# Reading an antibody interface on a response regulator transcription factor

The target is a response regulator transcription factor from Actinomycetes, possibly a single domain of it.

Target sequence: MAITSGYRRDPGPTPVAGGIHPRSDAEALTERELDGLRLIGRGATNTEIGQELYISEGTVKTHVGRIFSKLGLRDRAAAVVFAFDHGLVRPES

Starting antibody, VH then VL: VH: QVQLKESGPGLVAPSQSLSITCTVSGFSLTSAVVHWVRQPPGKGLEWLGMMTAGGSTYYNSALKSRLSISKDNSKSQVFLKMNSLQTDDTAMYYCASMLYGSPPALYYWGQGTSVTVSS VL: DIVMTQSPSSLAMSVGQKVTMNCKSSQSLFLRLYQQNALAWYQQKPGQSPKLLIYFASTRESGVPDRFIGSGSGTDFTLTISSVEAEDLADYFCQQKHSYTSTFGGGTKVEIK

Folding the sequences together gives this model.
């Protein structure tokens, strides 16, 4: 996978190979949306997400809504489960 | 290669406003987070504020009422405005940046522009 | 705003000695996305702009010599120069980038005697 222009990242728990795709083939998560989903899975609030991604809380709410819509998730708890089920986050130890 | 260069007025009278331009090359402002930092002579670094790639702004709480950051993406310029200058606003003023998505740190710094507030 | 406290404010060392300086934050700097601390160290040589040395508390930026060692986590961080050289004469600053409003420590001046 080509490195996206403008990103510099240390390796982390990112071995989610091939990305996360919505139920439709045409609706893949963007890299920003994927980072947002990882943060949700790690228990971040919208404020914390905005601070780590350098975006406003209003933009966070928009991104979270798009993530939920693309993945068919009804709420934040479902998004946390989804993140663990797809290896976006790992339990400690 | 990324370069930042500050351009400012040099000398400003007390109670007037400061305007400084940071001109950026080597990356698009739509992909960058830009910070403003100042340093009074012989003293440390003071963070003033930042602008996200999307254009949201955040400021040092002690100075917030006097500061405004804006940008013109097409000219690759970021602007700092500070109102109601006093002599203790005399400092070197820097812009510094990181590419959006990078680990948080200020990777690129301008050379700074000196501002003296004097009657 | 997160308060950053640096110590000592200054020190003087002979070439080859170990330099240690500390940085404390008023709250944790841990980032959930990166699983790392949002703490950076900068070197500012006389008459120059600051230069990034270390990010994520312990990761050296490209081109930074191995003698510069960052450590610590949470609220307590250390920059060590394992064997100081004459060119290391500078001011050193820590910075948190955990919150929207960033802050610098007060700095440590390193002199070579």
């Amino acid at each position: 996978m080509a490195i996206t222009s403008g990103y510099r990242r240390d390796p982390g728990p990112t071995p989610v190979a091939g990305g996360i795709h919505p139920r439709s083939d045409a609706e893949a998560l963007t890299e920003r949306e994927l980072d947002g989903l990882r943060l949700i899975g790690r228990g971040a609030t919208n404020t914390e997400i905005g601070q780590e991604l350098y975006i406003s809380e209003g933009t966070v709410k928009t991104h979270v809504g798009r993530i939920f819509s693309k993945l068919g998730l009804r709420d934040r708890a479902a998004a946390v489960v989804f993140a663990f089920d797809h290896g976006l986050v790992r339990p400690e130890s | 290669q990324v370069q930042l260069k500050e351009s400012g007025p040099g000398l400003v009278a007390p109670s007037q406003s400061l305007s400084i331009t940071c001109t950026v090359s080597g990356f698009s402002l739509t992909s960058a987070v830009v910070h403003w930092v100042r340093q009074p002579p012989g003293k440390g670094l003071e963070w003033l504020g930042m602008m996200t790639a999307g254009g949201s702004t955040y400021y040092n709480s002690a100075l917030k009422s006097r500061l405004s950051i804006s940008k013109d993406n097409s000219k690759s310029q970021v602007f700092l405005k500070m109102n109601s200058l006093q002599t203790d606003d005399t400092a070197m003023y820097y812009c510094a940046s990181m590419l959006y998505g990078s680990p948080p740190a200020l990777y690129y710094w301008g050379q700074g522009t000196s501002v003296t507030v004097s009657s | 705003d997160i308060v950053m406290t640096q110590s000592p404010s200054s020190l003087a060392m002979s070439v080859g000695q170990k330099v240690t300086m500390n940085c404390k934050s008023s709250q944790s700097l841990f980032l959930r996305l990166y699983q790392q601390n949002a703490l950076a160290w900068y070197q500012q040589k006389p008459g120059q702009s600051p230069k990034l040395l270390i990010y994520f508390a312990s990761t050296r930026e490209s081109g930074v010599p191995d003698r510069f060692i960052g450590s610590g986590s949470g609220t307590d961080f250390t920059l060590t120069i394992s064997s100081v050289e004459a060119e290391d004469l500078a001011d050193y600053f820590c910075q948190q980038k955990h919150s929207y409003t960033s802050t610098f420590g007060g700095g440590t001046k390193v002199e070579i005697k």

Residues are numbered sequentially along each chain. Every structure and every effect on binding described here is computed, and none has been tested by experiment.

## The contacts around Arg8

The first candidate changes VH Tyr107→Glu in CDR-H3. In the starting design, which is the first lead, this tyrosine packs against the target's Arg8. The predicted outcome of Tyr107→Glu for engagement of the target is a large loss, so the starting design remains the current lead. The model finds no reliable placement for the glutamate, so there are no new contacts to read. A negative charge might seem welcome beside an arginine, but it probably does not make up for the lost bulk and aromatic ring.

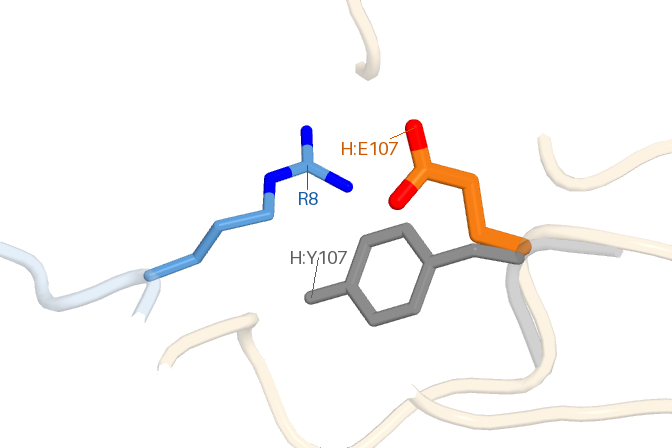
VH Tyr107→Glu laid onto the earlier design's pose, with the old side chain in gray, the new one in orange and the target's Arg8 in blue. Here and below, any dashes link polar atoms that lie close in one sampled model; the description keeps to bonds found in a majority of the models.

The next candidate works on the same target residue from the other chain, with VL Glu61→Trp in CDR-L2. Glu61 forms a salt bridge with the target's Arg8. The Trp61 variant should, by prediction, bind the target about as well as the current lead, and it is not carried forward. The salt bridge disappears, the pose shifts, and the tryptophan only grazes the target's Ala2. The salt bridge may therefore contribute little overall, though the contacts do not show what offsets its loss.

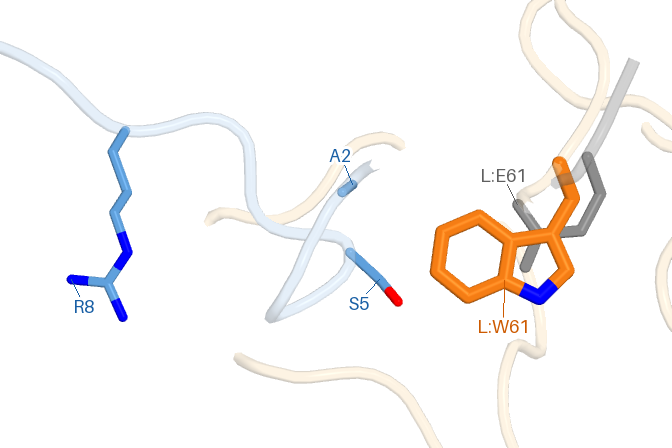
VL Glu61→Trp, shown with the target's Ala2, Ser5 and Arg8.

## CDR-H3 and CDR-H2

This candidate changes VH Tyr100→Ala in CDR-H3. Tyr100 packs on the target's Arg32 and hydrogen-bonds to it. Predicted affinity after Tyr100→Ala stands plainly below that of the current lead, which is kept. The alanine has no dependable modelled position. Its small methyl group can neither form that hydrogen bond nor cover the arginine as a tyrosine does, which is the likely reason for the drop.

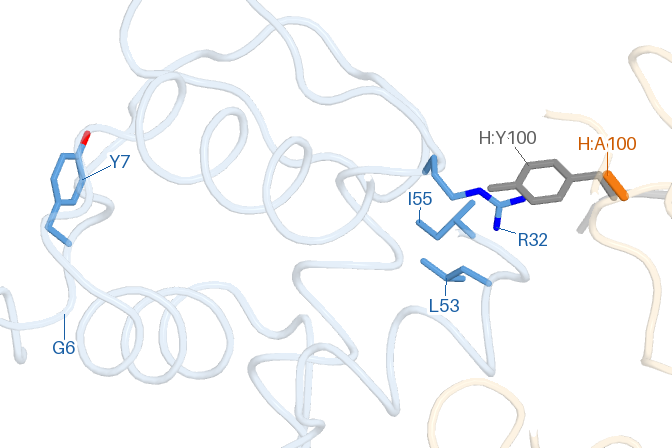
VH Tyr100→Ala, shown with the target's Arg32 and its neighbors Gly6, Tyr7, Leu53 and Ile55.

One position earlier in the loop, the change is VH Leu99→Tyr. Leu99 has no steady contact with the target. The predicted binding outlook for Leu99→Tyr is strongly negative, and the current lead stands. The new side chain cannot be placed with confidence, and the contacts do not explain the result. One possibility is that the loop has no room for a larger, more polar residue here.

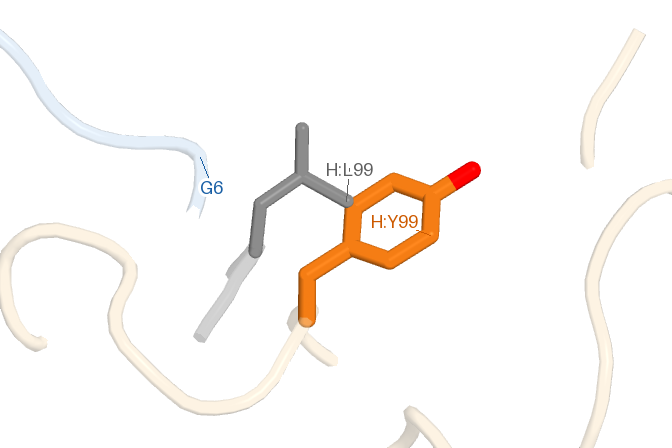
VH Leu99→Tyr, shown with the target's Gly6.

In CDR-H2, the change is VH Thr52→Asp. Thr52 packs on the target's Tyr54, a loop residue that several VH side chains surround. The predicted outcome of Thr52→Asp for engagement of the target is a large loss, and the current lead does not change. No trustworthy pose emerges for the aspartate. A likely reason is that a full negative charge is a poor partner for an aromatic ring.

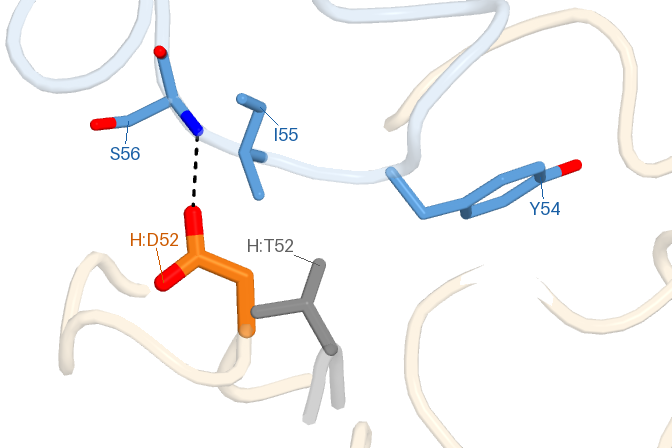
VH Thr52→Asp, shown with the target's Tyr54, Ile55 and Ser56.

## CDR-L3 and the VH contact with Tyr54

This candidate changes VL His98→Lys in CDR-L3. His98 makes only a glancing contact with the target's Gln51. The Lys98 variant should, by prediction, bind the target more tightly than the current lead, by a plain margin, and it becomes the new lead. The pose shifts, yet the lysine touches Gln51 as lightly as the histidine did. The listed contacts therefore do not account for the gain.

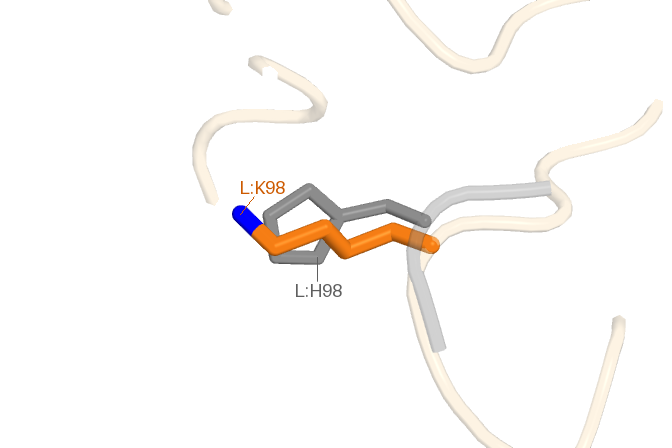
VL His98→Lys, a position with no target residue close enough to be drawn.

The change now moves to the other chain, with VH Met98→Phe in CDR-H3. Met98 packs on the target's Tyr54. Predicted affinity after Met98→Phe stands plainly above that of the current lead, and the change is carried forward. Phe98 packs on the same tyrosine, so the partner is unchanged and only the kind of side chain differs. A flat aromatic ring probably suits Tyr54 better than methionine's flexible chain.

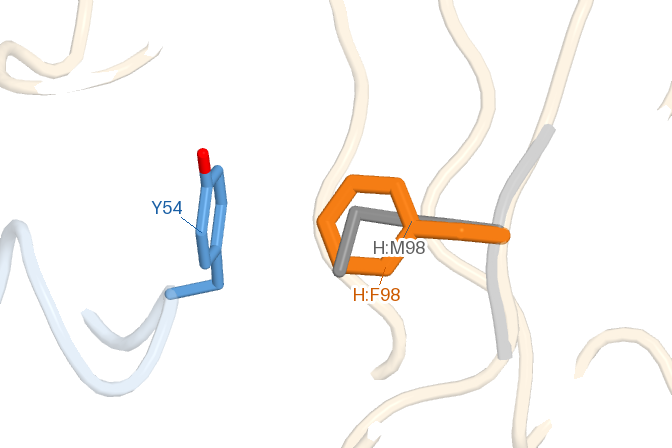
VH Met98→Phe, with the old binder laid onto the new pose, beside the target's Tyr54.

Back in CDR-L3, the change is VL Tyr100→Val. This tyrosine packs on the target's Gly50 and Gln51, its backbone hydrogen-bonds to Gln51, and its side chain hydrogen-bonds to the backbone of Ile55. The predicted binding outlook for Tyr100→Val is strongly negative, and the current lead is retained. The valine has no reliable modelled placement. It lacks both the ring and the hydroxyl group, so it cannot replace the side-chain hydrogen bond or the broad packing, a likely cause of the loss.

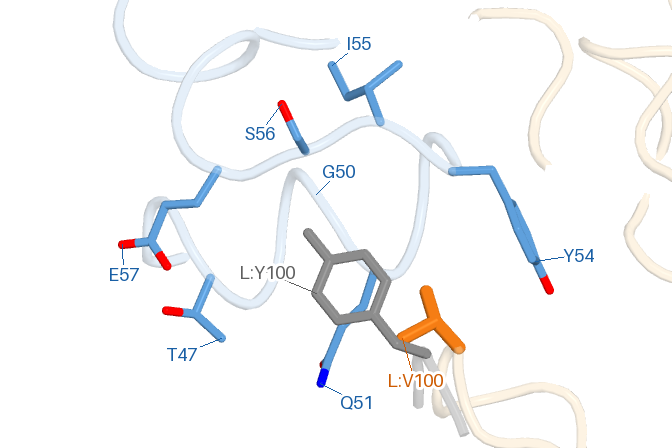
VL Tyr100→Val, shown with target residues including Gly50, Gln51, Tyr54 and Ile55.

## The light-chain loops

In CDR-L2, the change is VL Phe56→Ile. Phe56 has no steady target contact in the current lead. The predicted outcome of Phe56→Ile for engagement of the target is a large loss, and the lead is unchanged. The isoleucine cannot be placed confidently, and the contacts offer no direct explanation. The aromatic ring may matter for the shape of the binding surface rather than for a contact of its own.

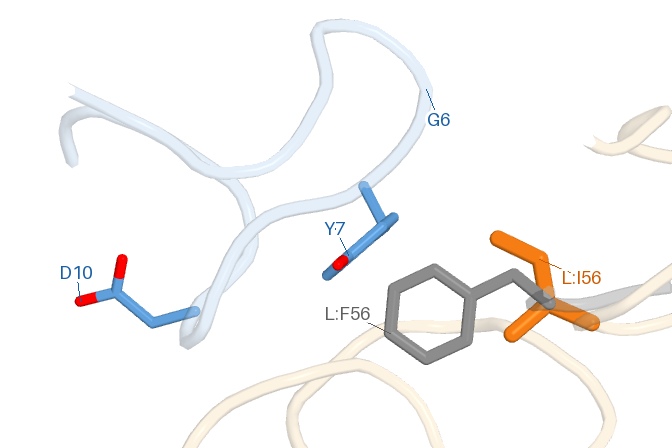
VL Phe56→Ile, shown with the target's Gly6, Tyr7 and Asp10.

In CDR-L1, the change is VL Leu31→Ile. Leu31 packs on the target's Glu52. The Ile31 variant should, by prediction, bind the target far less tightly than the current lead, which stays in place. The isoleucine still packs on Glu52, while VL Tyr100 loses its backbone hydrogen bond to the target's Gln51. That single lost bond seems too little to explain so large a drop between two side chains of similar size and greasiness.

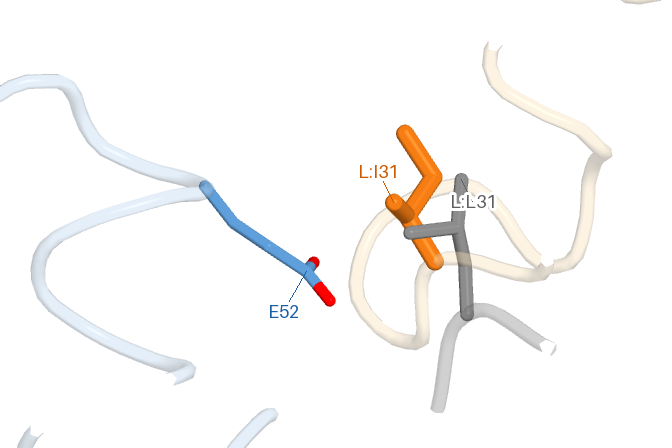
VL Leu31→Ile, shown with the target's Glu52.

The next candidate returns to CDR-L3 with VL Lys98→Pro, at the position that already changed from histidine. Lys98 just grazes the target's Gln51. Predicted affinity after Lys98→Pro stands plainly below that of the current lead, so the lysine stays. Pro98 also just grazes Gln51. Nearby, VL Ser99 now packs on Gln51 and its backbone hydrogen-bonds to the target's Tyr54, while the VL Tyr100 side chain gains a bond to the backbone of Gly50 but its own backbone loses the one to Gln51. This mostly favorable tally does not explain the loss.

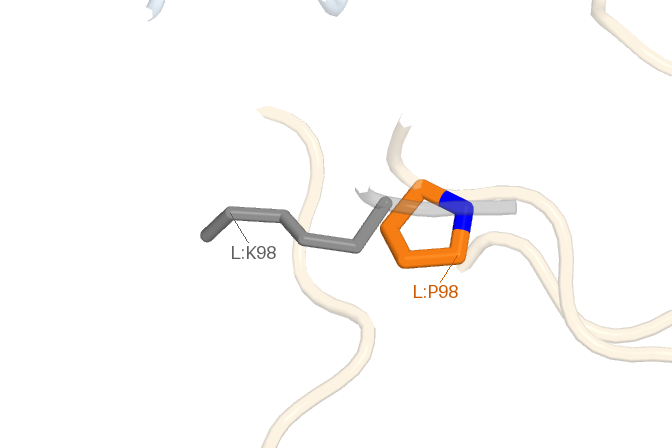
VL Lys98→Pro, a position with no target residue close enough to be drawn.

In CDR-L1 again, the change is VL Arg32→Trp. Arg32 is richly connected: its backbone hydrogen-bonds to the target's Arg42 and Glu52, its side chain bonds to the backbone of Arg42 and forms a salt bridge with Glu48, and it packs on Arg42, Gly43 and Ala44. The predicted binding outlook for Arg32→Trp is negative, and the current lead is kept. The pose shifts. Trp32 packs on Arg42 and keeps the backbone bond to Glu52, but both it and VL Leu33 lose their backbone bonds to Arg42. The bulk of tryptophan probably disturbs the loop.

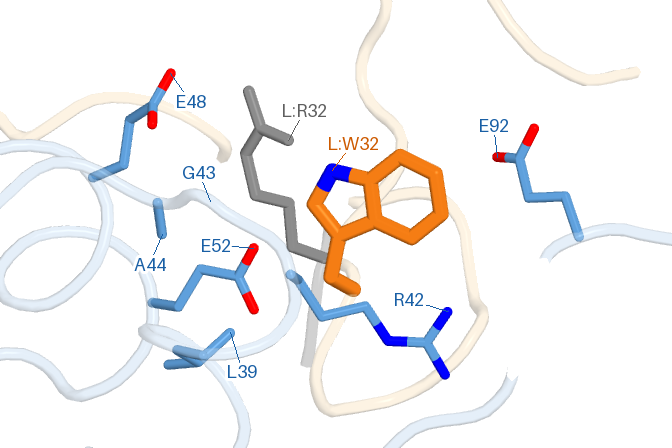
VL Arg32→Trp, shown with target residues including Arg42, Ala44, Glu48 and Glu52.

## Tyr54 and the Arg42 region

This candidate changes VH Phe98→Leu, replacing the phenylalanine that packs on the target's Tyr54. The predicted outcome of Phe98→Leu for engagement of the target is a large loss, and Phe98 remains in the lead. Leu98 still packs on Tyr54. VL Lys97 also packs there now but gives up its backbone hydrogen bond to that residue, and the VL Tyr100 side chain gains one to the backbone of Gln51. The likeliest reason for the loss is the missing aromatic ring.

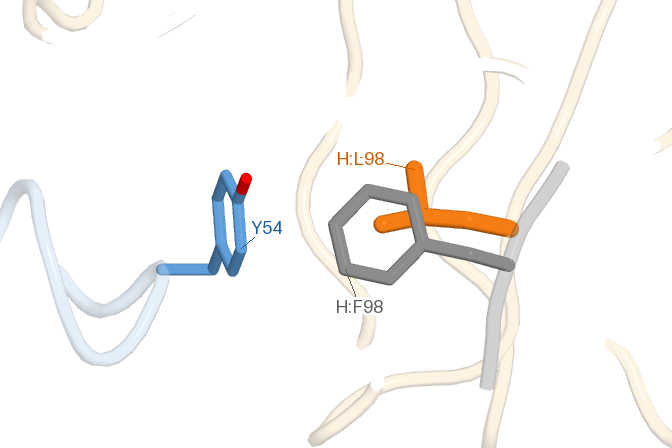
VH Phe98→Leu, shown with the target's Tyr54.

At the well-connected CDR-L1 position, the change is VL Arg32→Leu, which replaces the same arginine and its bonds to Arg42, Glu48 and Glu52. The Leu32 variant should, by prediction, bind the target plainly more tightly than the current lead, and it becomes the new lead. The salt bridge and the side-chain hydrogen bond are gone, as is the VL Tyr100 backbone bond to Gln51. Leu32 keeps both backbone bonds, to Arg42 and Glu52, and packs on Ala44, while VL Gln35 now packs on Arg42. A compact, uncharged side chain probably sits more easily beside the target's arginine.

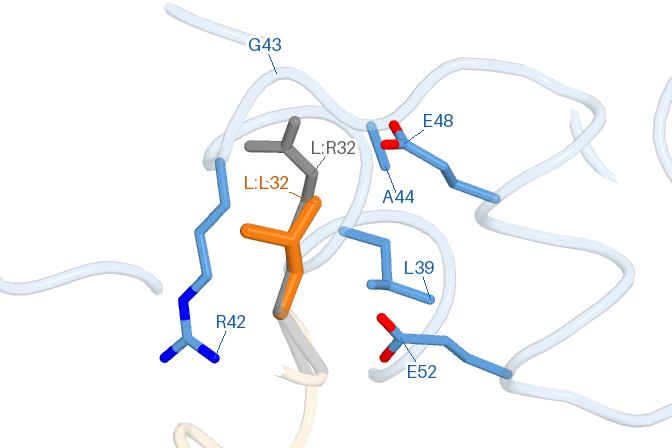
VL Arg32→Leu, shown with target residues including Arg42, Ala44, Glu48 and Glu52.

VH Thr52→Asp now returns, this time on the new lead, where Thr52 again packs on the target's Tyr54. Predicted affinity after Thr52→Asp stands plainly below that of the current lead, and the threonine stays. Here the aspartate can be placed, and it still packs on Tyr54, though the pose shifts. As before, the likely problem is the negative charge against an aromatic ring.

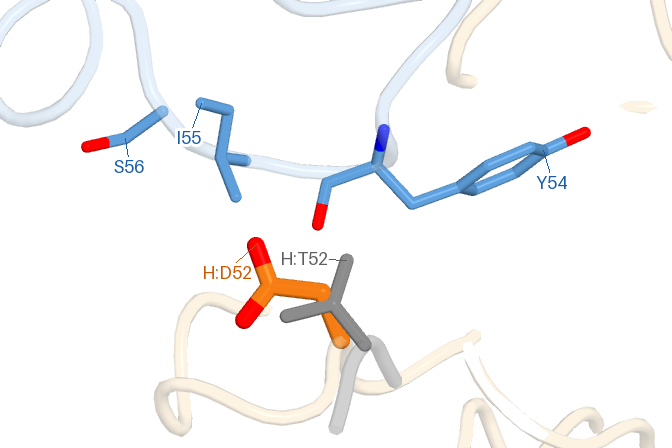
VH Thr52→Asp on the newer lead, shown with the target's Tyr54, Ile55 and Ser56.

Also in CDR-H2, the change is VH Tyr58→Ile. Tyr58 lightly touches the target's Ile55 and Ser56. The predicted binding outlook for Tyr58→Ile is negative, and the lead does not change. The pose shifts, and Ile58 has no steady contact with the target. Its shorter side chain probably cannot reach as far as the tyrosine.

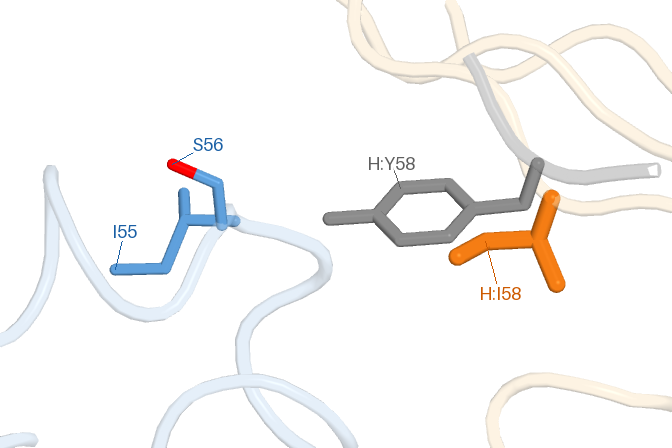
VH Tyr58→Ile, shown with the target's Ile55 and Ser56.

Another candidate tests VH Phe98→Asn, again replacing the ring that packs on the target's Tyr54. The predicted outcome of Phe98→Asn for engagement of the target is a large loss, and the lead is kept. Asn98 merely brushes Tyr54. VL Lys97 loses its backbone bond to Tyr54, while the VL Tyr100 side chain gains one to the backbone of Gln51. A small polar side chain is probably a poor cover for this aromatic residue.

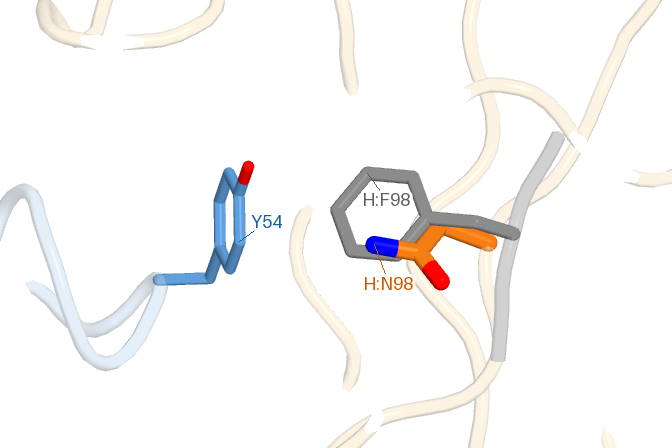
VH Phe98→Asn, shown with the target's Tyr54.

## The final design and what this target wants

The best design carries three changes from the start: VL His98→Lys, VH Met98→Phe and VL Arg32→Leu. It is predicted to bind far better than the starting antibody, with moderate confidence in its modelled interface.

Final design, VH then VL: VH: QVQLKESGPGLVAPSQSLSITCTVSGFSLTSAVVHWVRQPPGKGLEWLGMMTAGGSTYYNSALKSRLSISKDNSKSQVFLKMNSLQTDDTAMYYCASFLYGSPPALYYWGQGTSVTVSS VL: DIVMTQSPSSLAMSVGQKVTMNCKSSQSLFLLLYQQNALAWYQQKPGQSPKLLIYFASTRESGVPDRFIGSGSGTDFTLTISSVEAEDLADYFCQQKKSYTSTFGGGTKVEIK

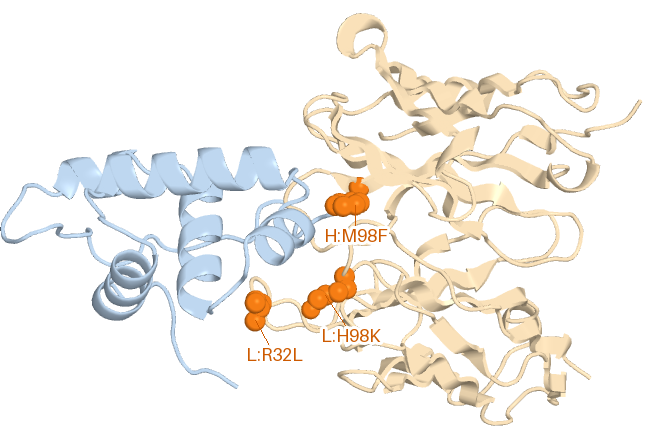
The whole final complex, with the target in pale blue, the binder in pale orange and the changed side chains as orange spheres.

The target's Tyr54 is the center of the VH contact. The predictions favor an aromatic side chain at VH 98, where phenylalanine outdoes methionine, leucine and asparagine. They favor small, neutral threonine over aspartate at VH 52, and tyrosine over isoleucine at VH 58. VH Val33, Met50 and Pro104 also pack on Tyr54, but were never varied.

Tyrosines look valuable elsewhere too: at VH 100 against the target's Arg32, and at VL 100 along Gly50, Gln51 and Ile55. VH Tyr107 is favored over glutamate, although its contact with Arg8 is absent from the final model.

Beside the target's Arg42 and Ala44, VL 32 favors compact, greasy leucine over both arginine and bulky tryptophan. Losing a salt bridge need not be costly if the backbone bonds survive. VL 31 favors leucine over isoleucine, and VL 98 favors lysine over histidine and proline, in both cases for reasons the contacts leave open.

VL Phe56 is favored over isoleucine and packs on the target's Tyr7 in the final model. VL 61 appears tolerant, since glutamate and tryptophan come out about level. Overall, the predictions advise against putting negative charge near Tyr54, trimming the contact tyrosines, or crowding the loop beside Arg42.